A Nanobody Against a Phage Terminase Small Subunit

The target was a phage terminase small subunit of the P27 family, from Lactobacillaceae; the sequence shown may be one domain of it. Small terminase subunits help phages recognise their own DNA for packaging. The binder was a nanobody, a single antibody domain that makes contact mainly through three loops, CDR1, CDR2 and CDR3. Both chains are numbered sequentially as shown.

Target sequence: MKSNNLSASPPDYLGGAARYMWRRIVPMLIEQYDVQKLDRTIVESLCINYQIMRLSYESIKEIGTQYETDGGLIKPNPAVSDIDKASKNLRSACDALGMTPKARVDLLDLAEPVDDGKNTMSQLKELMGDE
Starting nanobody sequence: QVQLVESGGGVVQTGDSLMLSCTVSGHTFIIYAVGWFRQTPRKQREFVAAINIFFGNTIYGNSVKGRFTVSRDNAKNMVYLRMNSLKPEDTAVYFCAVNIHYLSVDPNPEAYDYWGQGTQVTVSS

The site lay mostly on target helices. Ile48, Ile52 and Leu55 gave it a greasy surface, with Gln51 among them. Ser59, Glu62 and Ile63 lay further along, and Asp82, Lys85 and Ala86 formed a more polar side. Tyr67 sat in a strand, while Asp12, Tyr13 and Asp70 were in loops. In the starting model, the binder's Phe54 and Phe55 (CDR2) covered the greasy surface, its CDR1 reached Ser59, Ile63 and Asp82, and the side chains of its framework residues Arg72 and Asn74 hydrogen-bonded to the backbone of Tyr13 and Asp12.

No laboratory measurement of binding supports the outcomes below: they were predicted, just as the structures were modelled, and whether any of these nanobodies really binds is unknown. Each candidate was compared with the parent sequence, meaning the best design up to that point.

1. The first candidate carried the mutation Phe54 to Leu, in CDR2. It was predicted to be harmful, and the starting design remained the parent sequence. Phe54 had lain against the target's Ile48, Gln51, Ile52 and Leu55; the model could not place Leu54 reliably. Leucine is greasy but has no aromatic ring, so it probably covered this surface less fully.

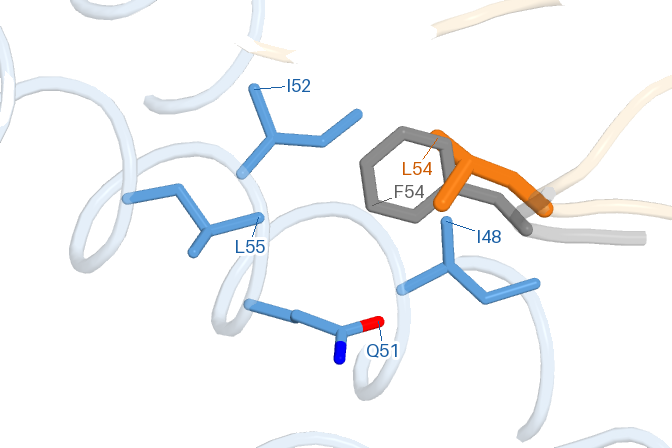
Phe54 to Leu (old side chain gray, new one orange), with target residues Ile48, Gln51, Ile52 and Leu55 in blue. Dashes in these pictures mark polar contacts in a single prediction; the text follows the consensus of the predictions, so the two can differ.

2. The next mutation, Phe54 to Trp, kept an aromatic side chain at the same CDR2 position. Predicted affinity fell, and the parent sequence was unchanged. Phe54 had the same four target neighbours as before, and the position of Trp54 was again uncertain. Tryptophan's larger ring system may have been too bulky for a space that suited phenylalanine.

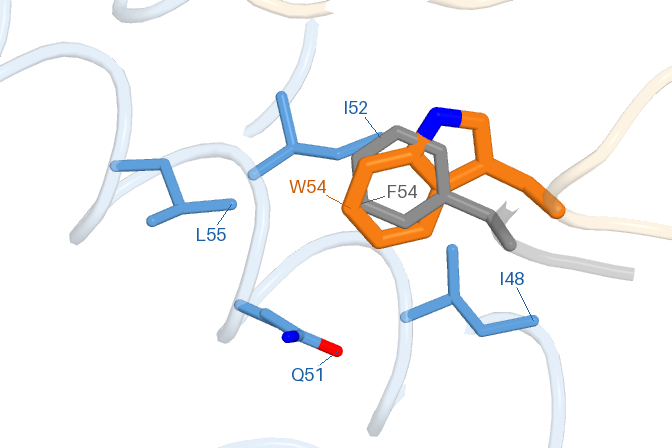
Phe54 to Trp beside target residues Ile48, Gln51, Ile52 and Leu55.

3. One position along CDR2, the candidate had Phe55 to Val. This too was predicted to be harmful, and it was not kept. In the parent sequence Phe55 rested on the target's Ile48, whereas the model gave no dependable view of Val55. The smaller side chain presumably offered Ile48 less greasy surface.

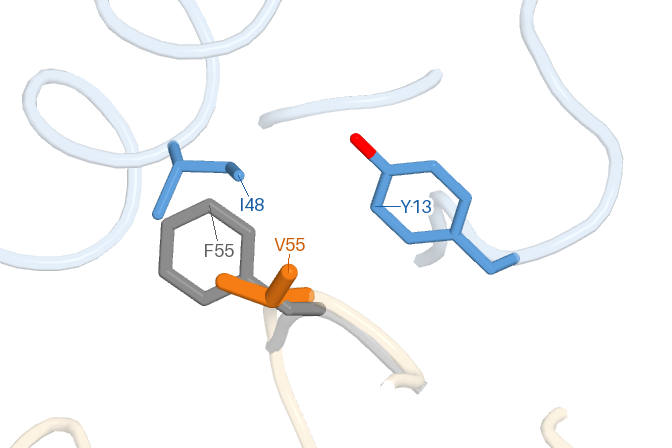
Phe55 to Val, with target residues Tyr13 and Ile48.

4. Two mutations were made together: Tyr32 to Ile in CDR1 and Phe55 to Leu in CDR2. Predicted affinity fell for the pair, which was set aside. Tyr32 had hydrogen-bonded to the target's Asp82 and packed against it, while Phe55 had covered Ile48. Neither new side chain was placed with confidence. Isoleucine cannot form a side-chain hydrogen bond, a likely handicap beside Asp82, but the pair does not show which mutation did the harm.

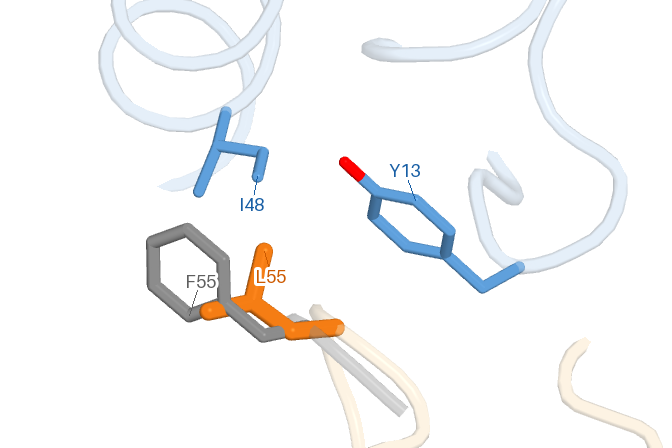
Phe55 to Leu, laid onto the earlier design's pose, near target residues Tyr13 and Ile48.

5. Another pair changed both CDR2 phenylalanines, Phe54 to Tyr and Phe55 to Tyr. The combination was predicted to be harmful, so the parent sequence stood. The original rings had covered Ile48, with Phe54 also reaching Gln51, Ile52 and Leu55; the tyrosines had no trustworthy placement. Each adds a polar hydroxyl, which may be costly to bury against a greasy surface, though the two effects cannot be separated.

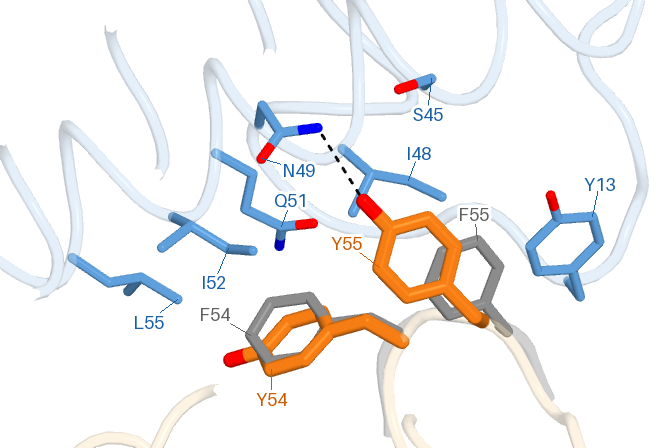
Phe54 to Tyr and Phe55 to Tyr, with target residues that include Ile48, Gln51, Ile52 and Leu55.

6. In CDR1, the mutation was Thr28 to His. It was predicted to be helpful, and the candidate became the new parent sequence. Thr28 had packed against the target's Ile63, and its backbone had hydrogen-bonded to Ser59. His28 kept both contacts and added packing against Glu62. The larger side chain probably allowed that extra reach.

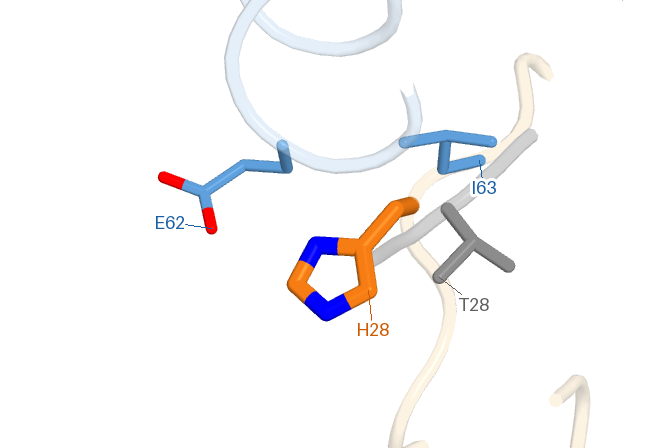
Thr28 to His, beside target residues Glu62 and Ile63.

7. With His28 in place, the candidate returned to CDR2 with Phe54 to Asp. Predicted affinity fell sharply, and the mutation was dropped. Phe54 still covered Ile48, Gln51, Ile52 and Leu55 in the parent sequence, while Asp54 could not be located with confidence. A negative charge is a poor substitute for a greasy ring against three aliphatic side chains, which probably accounts for the size of the loss.

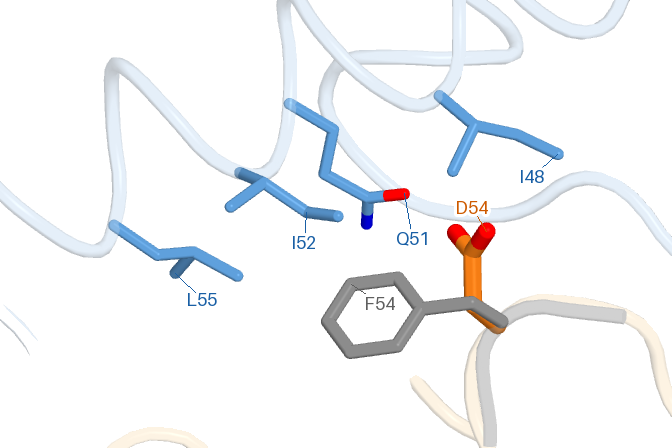
Phe54 to Asp, laid onto the earlier design's pose, among target residues Ile48, Gln51, Ile52 and Leu55.

8. Near the end of CDR3, the mutation was Tyr114 to Phe. Predicted affinity rose, and Phe114 was carried forward. The change removed only a hydroxyl. Tyr114 had made slight contact with the target's Tyr67 and Asp70; Phe114 kept only the slight touch on Tyr67. Elsewhere, the binder's Tyr32 gained packing on Asp82 and its Ile100 on Pro78, while Asn74 lost its hydrogen bond to the backbone of Asp12. These mixed changes do not clearly explain the gain.

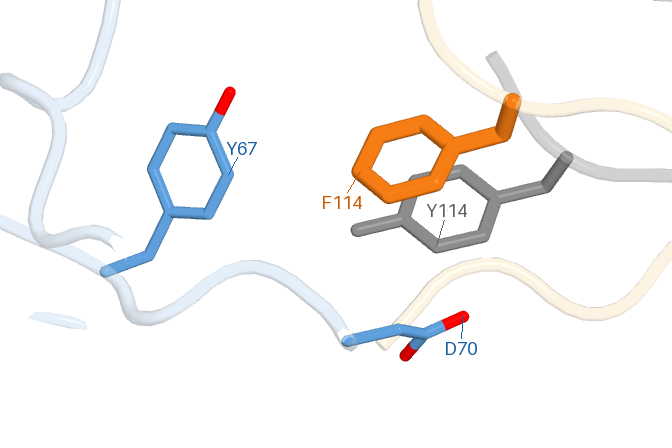
Tyr114 to Phe, near target residues Tyr67 and Asp70.

9. Phe55 to Val was tried again, now alongside His28 and Phe114. This time it was predicted to be harmless, about level with the parent sequence, and it was not adopted. Phe55 had packed against Ile48; Val55 only grazed Tyr13. The contacts do not explain why losing that packing cost so little here, when the same mutation had been predicted harmful in the starting design.

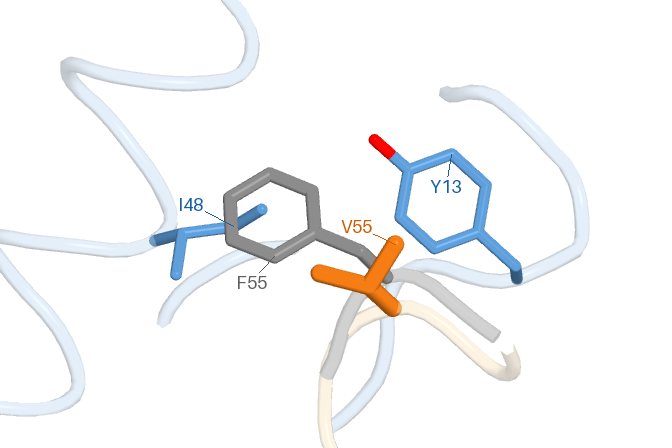
Phe55 to Val in the later parent sequence, with target residues Tyr13 and Ile48.

10. A further candidate combined Phe29 to Leu in CDR1 with Leu103 to Val in CDR3. The pair was predicted to be helpful, and both mutations were kept. Leu29 held the same target neighbours as Phe29, Ile63 and Tyr67, and position 103 had no lasting target contact before or after. The binder's Arg72 gained packing on Tyr13. Leucine evidently remained greasy enough for its site, but the contacts do not show which mutation brought the gain.

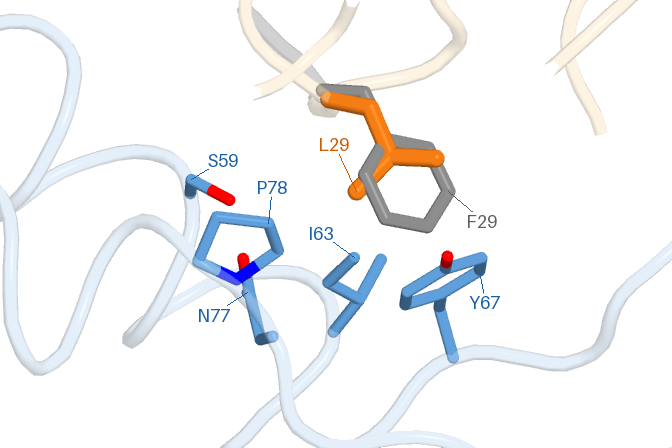
Phe29 to Leu, with target residues that include Ile63 and Tyr67.

11. The mutations His28 to Asn and Phe54 to Tyr were then made together. Predicted affinity fell by a large margin, and the parent sequence was retained. Asn28 kept the contacts of His28 with Ser59, Glu62 and Ile63. Tyr54 still met Ile48, Gln51 and Leu55 but lost Ile52, and the binder's Tyr102 lost its packing on Asp82. The added hydroxyl at position 54 may have fitted the greasy surface poorly, yet the pair leaves the blame undivided.

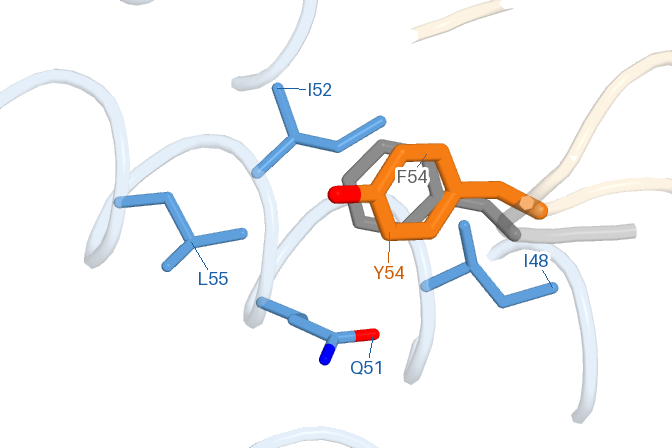
Phe54 to Tyr, with target residues Ile48, Gln51, Ile52 and Leu55.

12. The single mutation Phe54 to Ser came next. It was predicted to be very harmful and was not carried forward. Phe54 had spanned Ile48, Gln51, Ile52 and Leu55, whereas Ser54 had no reliable position in the model. Serine is both small and polar, so it probably left much of that greasy surface uncovered.

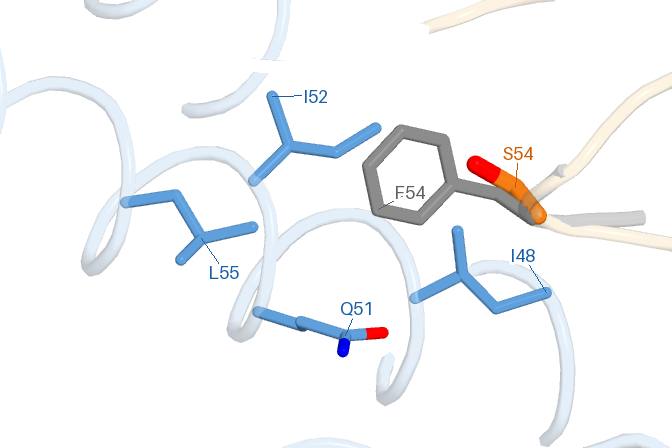
Phe54 to Ser, laid onto the earlier design's pose, beside target residues Ile48, Gln51, Ile52 and Leu55.

13. Phe54 to Gly took the same position down to no side chain at all. A large drop in affinity was predicted, and the parent sequence stayed in place. The model did not settle the new loop position, but glycine has nothing with which to replace the ring's packing on Ile48, Gln51, Ile52 and Leu55. That absence is the likeliest reason for the loss.

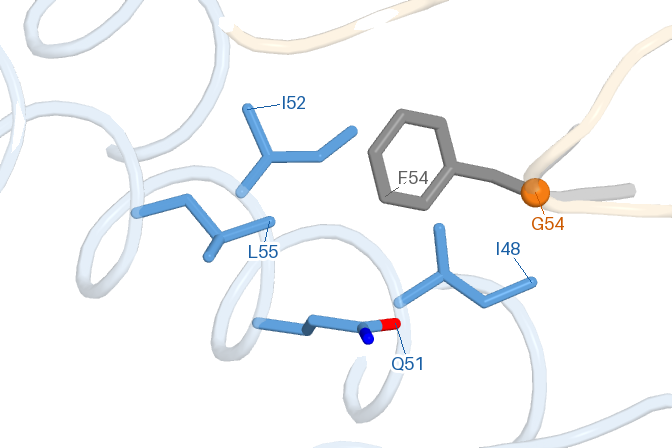
Phe54 to Gly, laid onto the earlier design's pose, with target residues Ile48, Gln51, Ile52 and Leu55.

14. Two places further along CDR2, the mutation was Gly56 to Ala. It was predicted to be helpful and entered the parent sequence. Gly56 had no lasting contact with the target, while Ala56 packed against Tyr13. Arg72 lost its own packing on that tyrosine. The added methyl group probably gave Tyr13 a small greasy partner.

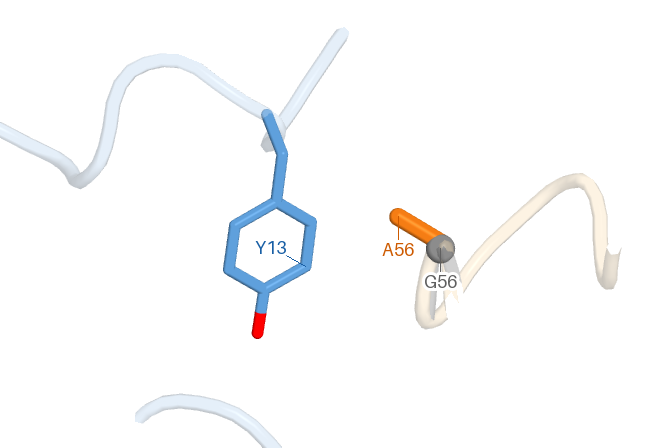
Gly56 to Ala, beside target residue Tyr13.

15. Back in CDR1, the candidate had Tyr32 to Thr. Predicted affinity fell steeply, and Tyr32 was retained. That tyrosine had packed against Ile52 and Asp82 and hydrogen-bonded to Asp82; Thr32 made no lasting contact with the target, and the binder's Tyr102 lost its packing on Ala86. Threonine has a hydroxyl too, but it is probably too short to do the same work.

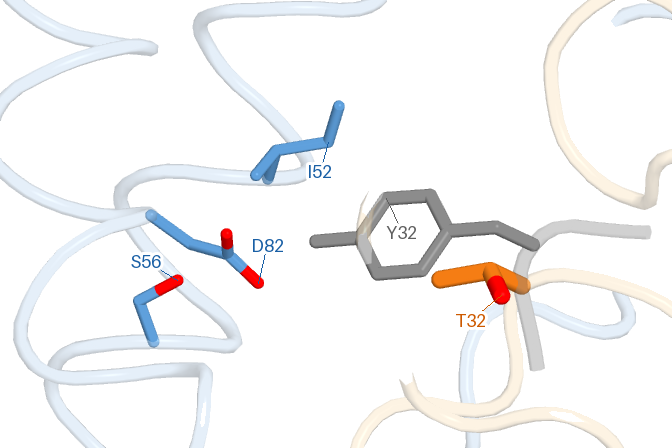
Tyr32 to Thr, with target residues Ile52, Ser56 and Asp82.

16. The mutation Ile30 to Tyr, also in CDR1, placed an aromatic ring where a compact aliphatic side chain had been. It was predicted to be very harmful, and Ile30 stayed. Ile30 had packed against the target's Leu55 and Ser56; Tyr30 had no confident placement. The larger, more polar side chain was probably hard to fit there.

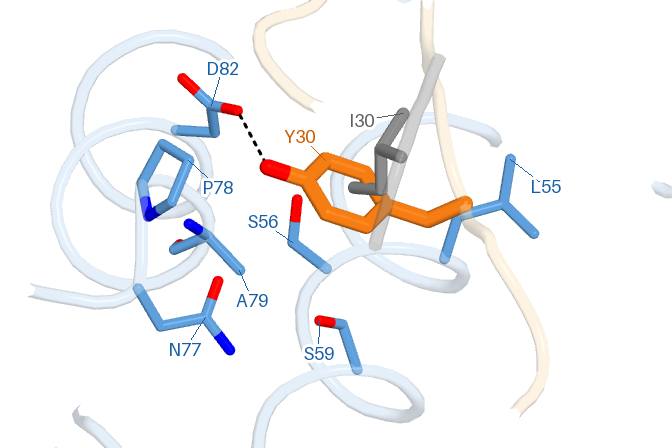
Ile30 to Tyr, with target residues that include Leu55 and Ser56.

The best design was therefore the parent sequence left by the Gly56 to Ala candidate. It carried His28, Leu29, Ala56, Val103 and Phe114, and its predicted affinity was far better than that of the starting design.

Final nanobody sequence: QVQLVESGGGVVQTGDSLMLSCTVSGHHLIIYAVGWFRQTPRKQREFVAAINIFFANTIYGNSVKGRFTVSRDNAKNMVYLRMNSLKPEDTAVYFCAVNIHYVSVDPNPEAYDFWGQGTQVTVSS

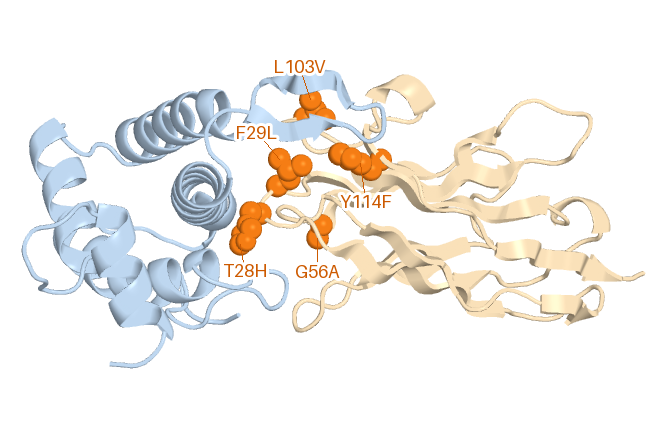
The whole final complex, with the target pale blue, the nanobody pale orange and the side chains that differ from the start shown as orange spheres.

For this target, the predictions favored a greasy, aromatic centre in CDR2. Position 54 called for phenylalanine over Ile48, Gln51, Ile52 and Leu55: leucine and tryptophan were predicted to be worse, and aspartate, serine and glycine much worse. Tyrosine there appeared only in losing pairs, so its own effect is unsettled. Position 55 was less clear, since valine was harmful in one parent sequence and harmless in another. Alanine at position 56 was favored over glycine, beside Tyr13.

In CDR1, the predictions favored tyrosine at position 32, where it met Ile52 and Asp82, and isoleucine at position 30, against Leu55 and Ser56. Histidine at position 28 was preferred to threonine. Leucine at position 29 came in a helpful pair with Val103, so neither can be credited alone. In CDR3, phenylalanine was favored over tyrosine at position 114, while Tyr102, never varied, was modelled with hydrogen bonds to Asn49 and Asn89. The clearest things to avoid were charge, small polar side chains or an empty space at position 54, a short side chain at position 32, and a bulky tyrosine at position 30.